Reading an antibody interface with an Acidocella SRPBCC protein

The starting design is an antibody Fv that sits across loops and helices of its target, an SRPBCC domain-containing protein from Acidocella.

Target sequence: MRRGFPLLCLLLSLSACGTADSRQSSLAAQGKTDPDAPLQTTQQISINAPADKIWALLANPQAWPGWNPIIAQTSAPGTLQSGSLFSYNADGMSIHAAVREFISSQALAWTGDVLNFHAIQTWTLTPQPGGVTLVSTSESVSGFLIGLFFSQARLERGDHSWLKNLKAAAELP

Starting design: VH: EVQLVESGGGLVQPGGSLRLSCAASGFTFSDYFIHWVRQAPGKGLEWVASIFLLMGVTYYADSVKGRFTISADTSKNTAYLQMNSLRAEDTAVYYCARQPSPESSDGFGYWGQGTLVTVSS VL: DIQMTQSPSSLSASVGDRVTITCRASQSVLNDLAWYQQKPGKAPKLLIYSDTTLQSGVPSRFSGSRSGTDFTLTISSLQPEDFATYYCQQHSFSSWTFGQGTKVEIK

Modelled complex:
Amino acid sequence: MRRGFPLLCLLLSLSACGTADSRQSSLAAQGKTDPDAPLQTTQQISINAPADKIWALLANPQAWPGWNPIIAQTSAPGTLQSGSLFSYNADGMSIHAAVREFISSQALAWTGDVLNFHAIQTWTLTPQPGGVTLVSTSESVSGFLIGLFFSQARLERGDHSWLKNLKAAAELP
Amino acid sequence: EVQLVESGGGLVQPGGSLRLSCAASGFTFSDYFIHWVRQAPGKGLEWVASIFLLMGVTYYADSVKGRFTISADTSKNTAYLQMNSLRAEDTAVYYCARQPSPESSDGFGYWGQGTLVTVSS
Amino acid sequence: DIQMTQSPSSLSASVGDRVTITCRASQSVLNDLAWYQQKPGKAPKLLIYSDTTLQSGVPSRFSGSRSGTDFTLTISSLQPEDFATYYCQQHSFSSWTFGQGTKVEIK
């Protein structure tokens, strides 16, 4: 780091920074989180709604603040696809995200960045009998001294709240 | 022994400027968040600003953004609060504080004695 | 910044009473909460951090709990040295916000 990493990162940084980002992006594109990350969670919920209805909520970041109180504001294109860039504010964090996996009504994953922290968020939607969908989300967060900014307990509460709010919104008539 | 000592308080006119210091001893200053907290006479506590030198981050309360600047000098083991465009509502005792340990993310475990800032014509 | 609503603003109690003080965060579950005691003319003293963790040297009669965005400080049996003002404080990613305080007075 002290050996001119910022300057090297600026001049040749796409390769060195892109290698770190490339690993995160490659994992997320496979629907995987980072197994080496110090903060990780996987949670599930059964939602009494079809996968297409849940997907319409999840794949539309512009509308997230309307049903997910964690999210204060967003900036996103009207239609997402793999490679789409968007941003959102969660509890004072301005997160810059890129969609890495996008399989309509089945799987969504994005990478997110704030400060020197790197997150992967993944989602899977699995239809079940009786008009129910099993929704699974996993998140990993890595970066220098992440524990001073974001605890494992806080990560777990955040993703639990994501699932509860998604369920509540999806189950409205 | 962990110690935090504030200085630089005093009487200043509205629109004026003042620089507070928080001299730290007994710990490696750059490894911790250092916080400024103020308390107006007879009122509650208000967080003002924070700095963490190791990552080069600073944070400010909305009430002081654009007017106050937190900084630090590791060679002097001292944090500073530069207060510009002072208003009557900035009148308070100003404390500096530190978290309990380098791995704790919250709570202010160590406090200085405070320094009084009075903004009055 | 997240709004913290602390209640009550004051209360009167006797030694031996069970006392509860409540804080509510506006709409965030991404915070951690601390509690402080302050006596007149003194700097605040940390009691509890990370919602429920007792600071070293703090008596076990103090406890904290969380239910969603609602937080409670409990003093199980009030002692003479506990008459003071109490503050909650939330910590989010980039801010530290105090409640308005609760003054606990002798009845």

Every structure and binding effect described here is predicted, and none is measured. Residues are numbered sequentially along each chain.

Heavy Phe33, Phe52, Leu54, Met55, Val57 and Tyr59 join light Phe93 on a hydrophobic target patch that includes Leu115, Phe117, Leu145, Leu148 and Phe149. Light CDR1 and CDR2 meet a more polar area around target Arg154 and Arg157. Each design is compared with the baseline, the best design so far.

What is heavy Gln99Asn/light Asp32Pro likely to do to binding, given that the glutamine grazes target Leu148 and the aspartate forms a salt bridge with target Arg157? Likely diminish it greatly. The design has no reliable predicted pose. Proline removes the charge and restricts the backbone, a plausible cause, though the two mutations cannot be separated here.

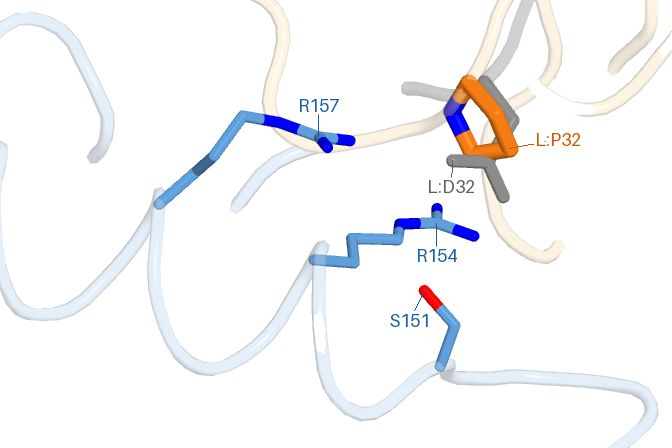
Light Asp32Pro is overlaid on the earlier pose near target Ser151, Arg154 and Arg157, with the old side chain gray, the new one orange and target residues blue. Only one of the repeated predictions is pictured each time, with dashes for its possible hydrogen bonds; a bond that most other predictions lack is treated as absent in the text.

Light Leu30 rests against target Ile70, Ala90 and Asp91 and has a backbone hydrogen bond with target Arg154. Does Leu30Val raise, lower or preserve predicted binding? It raises it, and this design becomes the baseline. Valine lies against target Arg157 and Gly158, and the backbone bond moves to Arg157. Elsewhere, heavy Ser105 trades target Leu148 for Phe150, heavy Leu54 leaves target Leu145, and light Ser28 loses its hydrogen bond to target Asp91. The shorter side chain may let the loop settle against the target helix.

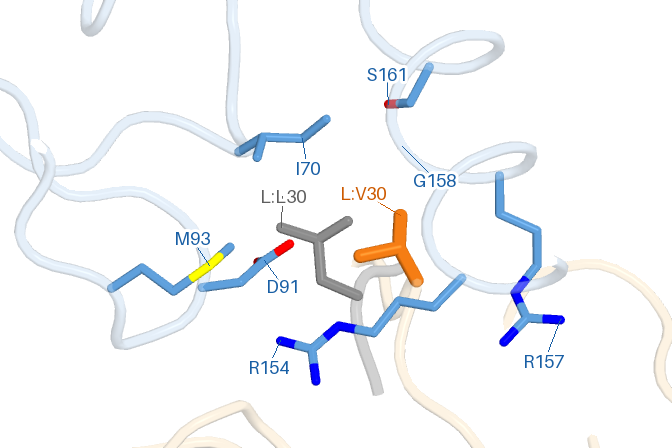
Light Leu30Val is shown with target Ile70, Asp91, Arg154, Arg157 and Gly158.

Light Asn31 now hydrogen-bonds to target Arg154 and has a backbone bond with target Arg157. Would you call Asn31Tyr a gain or a loss? Seemingly a large loss, with no dependable placement on the target. A bulky ring probably cannot reproduce the small amide's hydrogen bonding in the same space.

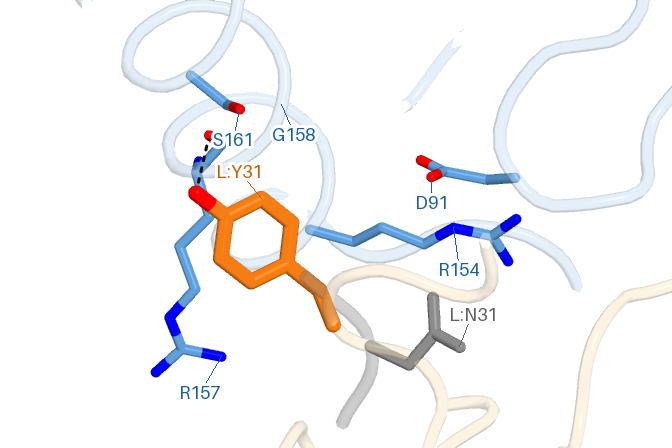
Light Asn31Tyr is shown with target Asp91, Arg154 and Arg157.

Light Asp32 pairs with target Arg157 and, in this baseline, hydrogen-bonds to target Ser151. Does Asp32Arg leave predicted binding better or worse? Far worse, and the pose is uncertain. Reversing the charge likely turns attraction to the target's arginine into repulsion.

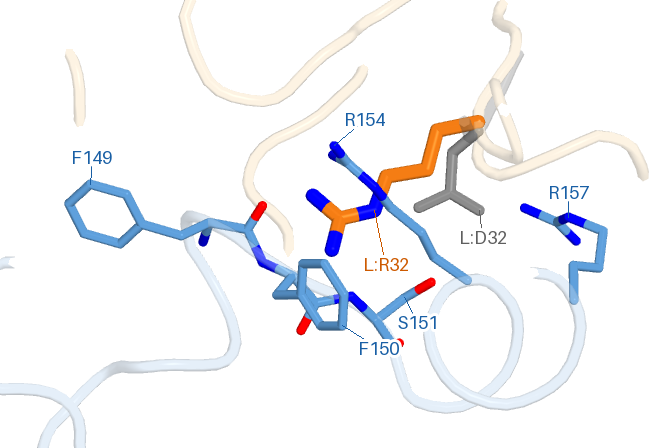
Light Asp32Arg is overlaid on the earlier pose near target Ser151, Arg154 and Arg157.

Heavy Tyr32 has no consistent target contact, and heavy Glu103 only brushes target Gly147. Is Tyr32Leu/Glu103Thr a gain-of-affinity pair? No, predicted affinity falls sharply, and no convincing complex emerges. Such sparse contacts do not explain the loss.

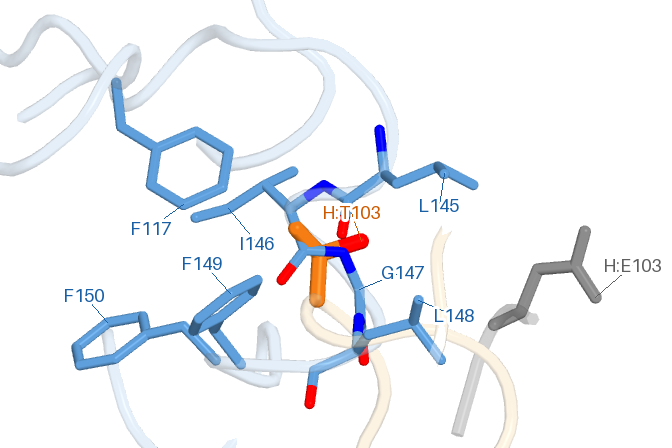
Heavy Glu103Thr is overlaid on the earlier pose near target Gly147, Leu148 and Phe149.

Light Val30Leu/Asp32Pro replaces both the valine against target Arg157 and Gly158 and the aspartate bonded to target Ser151 and Arg157. Does it improve binding, or is it a liability? It is predicted to be a severe liability, without a trustworthy pose. It undoes the helpful valine mutation, and proline probably adds to the cost by removing the salt bridge.

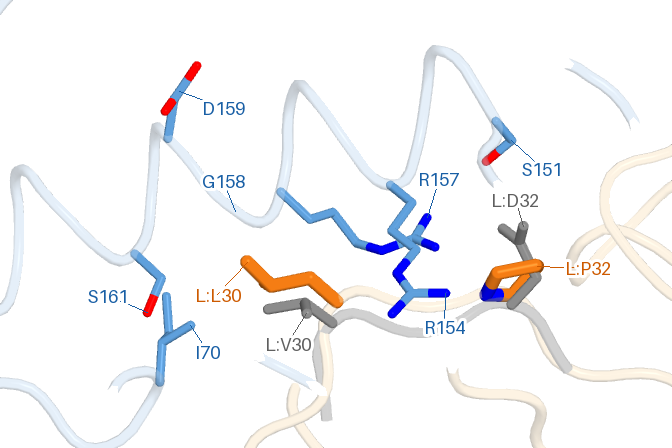
Light Val30Leu/Asp32Pro is overlaid on the earlier pose near target Ser151, Arg154, Arg157 and Gly158.

Heavy Phe52 nestles among target Leu145, Leu148 and Phe149, while heavy Val57 lies by target Leu115. What is Phe52Tyr/Val57Pro likely to do to binding? Likely weaken it greatly, leaving the new contacts uncertain. The added hydroxyl may be costly to bury among hydrophobic groups, or proline may distort heavy CDR2.

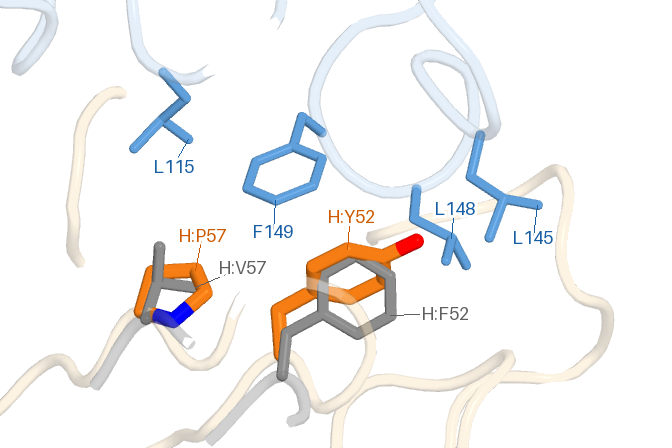
Heavy Phe52Tyr/Val57Pro is overlaid on the earlier pose near target Leu115, Leu145, Leu148 and Phe149.

Does heavy Glu103Thr alone, replacing the glutamate that brushes target Gly147, raise, lower or preserve predicted binding? It roughly preserves it, and the baseline stays unchanged. Threonine touches Gly147 just as lightly, and heavy Leu54 regains target Leu145. The earlier loss with heavy Tyr32Leu/Glu103Thr therefore points to Tyr32Leu, alone or in combination. Perhaps that tyrosine supports the antibody's own loops.

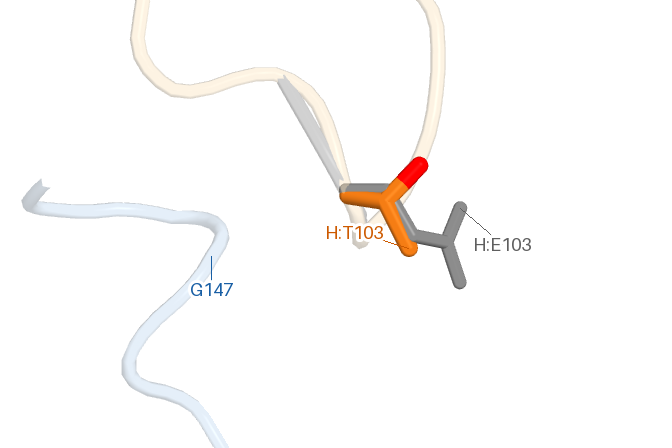
Heavy Glu103Thr is shown with target Gly147.

In the baseline, heavy Tyr59 only skims target Leu115 and Phe149, and light His91 skims target Phe149 and Arg154. Is heavy Tyr59Arg/light His91Met a gain or a loss, in your view? Seemingly a large loss. Neither new side chain keeps a steady hold on the target. Heavy Ser105 also loses target Phe150, and light Phe93 loses target Phe117. Packing around the hydrophobic patch may loosen, but neither mutation can be singled out.

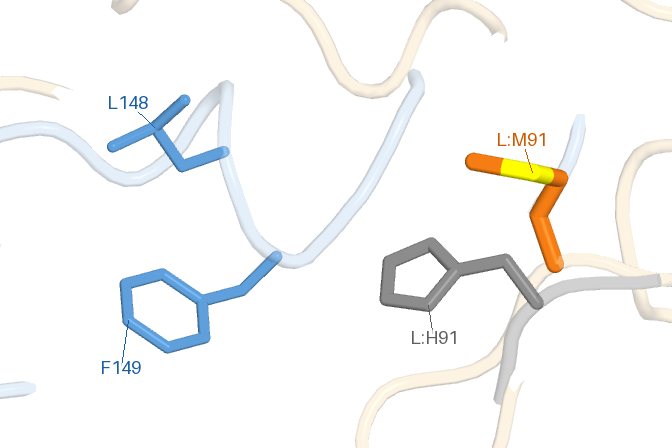
Light His91Met is shown with target Leu148 and Phe149.

Light Val30 sits against target Arg157 and Gly158, with a backbone bond to that arginine. Does Val30Glu leave predicted binding better or worse? Worse. Glutamate lies against target Arg154 and Gly158, and the backbone bond returns to Arg154, but no salt bridge appears. Both leucine and glutamate trail valine, suggesting that a compact fit matters more here than a complementary charge.

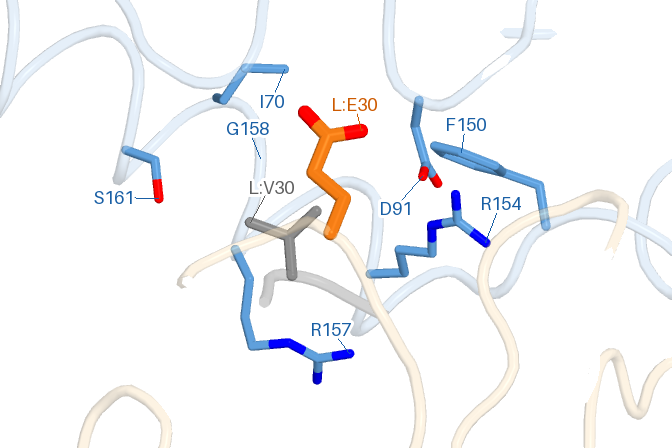
Light Val30Glu is shown with target Arg154, Arg157 and Gly158.

Is heavy Phe52Gly, at the ring that meets target Leu145, Leu148 and Phe149, a gain-of-affinity mutation? No, computed affinity drops steeply, and the antibody cannot be placed reliably. Glycine has no side chain, so it probably leaves a hole in the hydrophobic interface and makes the loop more flexible.

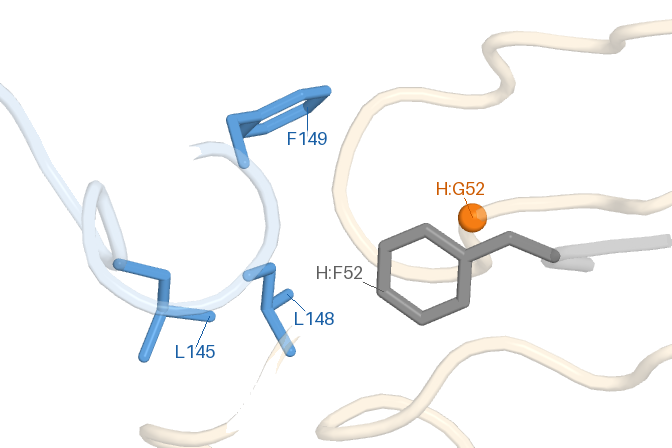
Heavy Phe52Gly is shown with target Leu145, Leu148 and Phe149.

Light Asp51 forms a salt bridge with target Arg157. Light Phe93 presses into target Met93, Val114, Leu115, Phe117, Phe149 and Phe150, and its backbone bonds to that of target Asp91. Does Asp51Phe/Phe93Met improve binding, or is it a liability? It is a major predicted liability, with no settled pose. Losing the charge pair, the broad aromatic contact or both could account for it.

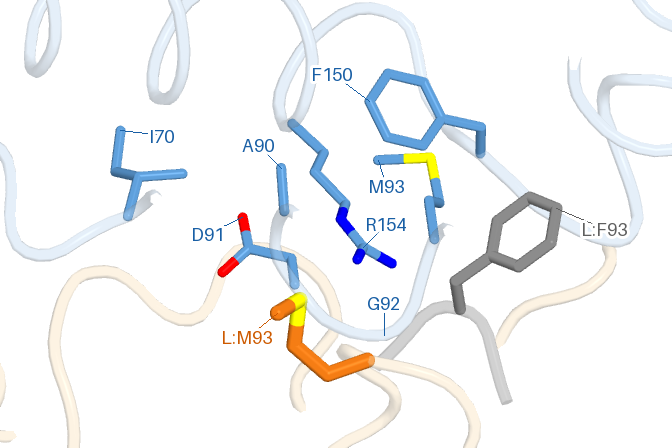
Light Phe93Met is overlaid on the earlier pose near target Asp91, Met93 and Phe150.

What is light Asp32Thr likely to do to binding, where the aspartate engages target Ser151 and Arg157? Likely diminish it greatly, and no clear pose emerges. Threonine can hydrogen-bond but cannot form a salt bridge. Together with the arginine and proline designs, this suggests that the negative charge itself matters.

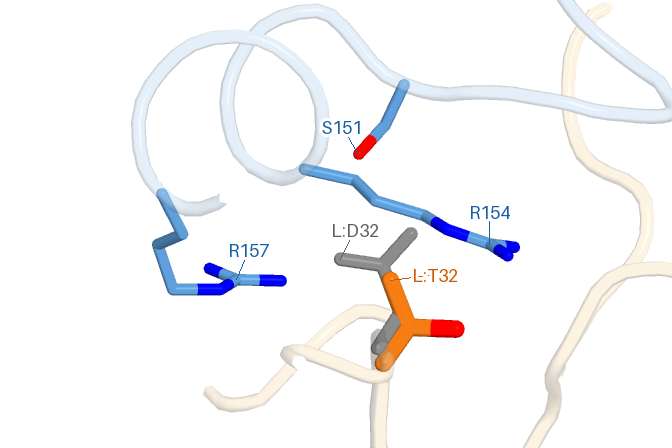
Light Asp32Thr is overlaid on the earlier pose near target Ser151, Arg154 and Arg157.

Heavy Asp31 makes only glancing contact with target Leu148. Does Asp31Gly raise, lower or preserve predicted binding? It lowers it sharply and leaves the pose in doubt. That faint contact does not explain the result, although glycine might loosen heavy CDR1.

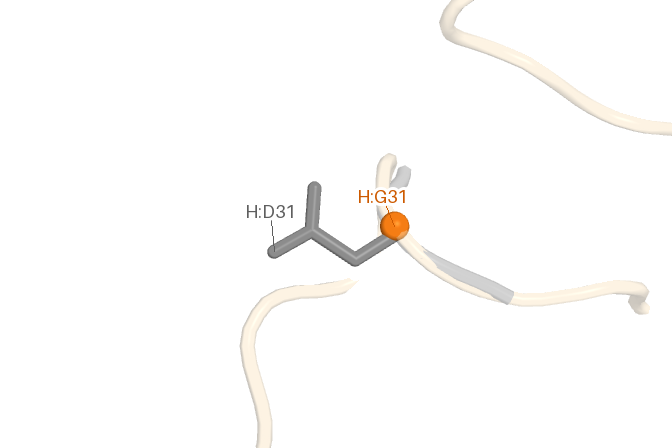
Heavy Asp31Gly is overlaid on the earlier pose, with no target residue close enough to draw.

Heavy Pro102 grazes target Gly147 and Leu148, while light His91 grazes target Phe149 and Arg154. Would you judge heavy Pro102Lys/light His91Arg a gain or a loss? Seemingly a large gain, and this design becomes the baseline. Heavy Lys102 lies against target Leu145 and forms a backbone-to-backbone hydrogen bond with target Leu148. Light Arg91 also bonds to that leucine's backbone and rests on target Phe149. Replacing proline frees a backbone NH, and arginine offers hydrogen-bond donors on a long reach, so either mutation or both may be responsible. The gain comes even though heavy Met55 loses target Leu115 and light Phe93 loses target Phe117.

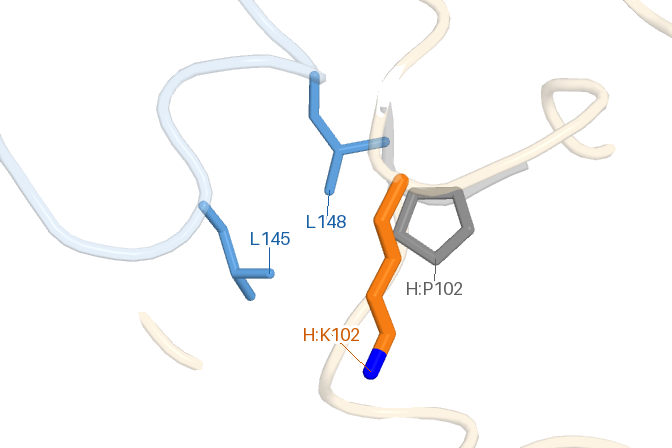
Heavy Pro102Lys is shown with target Leu145 and Leu148.

The best design overall carries light Leu30Val/His91Arg and heavy Pro102Lys. It is predicted to bind far better than the starting design, and its interface is modelled with confidence.

Final design: VH: EVQLVESGGGLVQPGGSLRLSCAASGFTFSDYFIHWVRQAPGKGLEWVASIFLLMGVTYYADSVKGRFTISADTSKNTAYLQMNSLRAEDTAVYYCARQPSKESSDGFGYWGQGTLVTVSS VL: DIQMTQSPSSLSASVGDRVTITCRASQSVVNDLAWYQQKPGKAPKLLIYSDTTLQSGVPSRFSGSRSGTDFTLTISSLQPEDFATYYCQQRSFSSWTFGQGTKVEIK

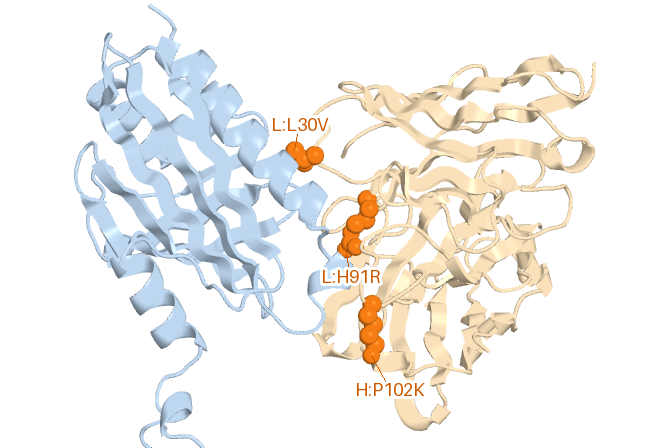
The whole final complex is shown with the target pale blue, the antibody pale orange and the side chains that differ from the start as orange spheres.

What, then, does this target want from a binder? The predictions favor hydrophobic cover for the patch around target Leu115, Leu145, Leu148 and Phe149. Aromatic rings at heavy 33, heavy 52 and light 93 supply it, with heavy Leu54, Met55 and Val57 alongside. Of these, heavy Phe52 has the most direct support. The predictions also favor hydrogen bonds to the backbone of target Gly147 and Leu148, made by heavy Gln99 and Ser105 and by heavy Lys102 and light Arg91, the latter two tested only as a pair.

Around target Arg157, they favor a compact valine at light 30, a small polar asparagine at light 31 and a negative aspartate at light 32, probably helped by light Asp51. Heavy 103 accepts either glutamate or threonine. The predictions disfavor removing the charge at light 32, placing longer side chains at light 30 or a bulky ring at light 31, and stripping the ring from heavy 52. They also favor keeping heavy Asp31 and probably heavy Tyr32, since a residue that hardly meets the target can still be costly to change.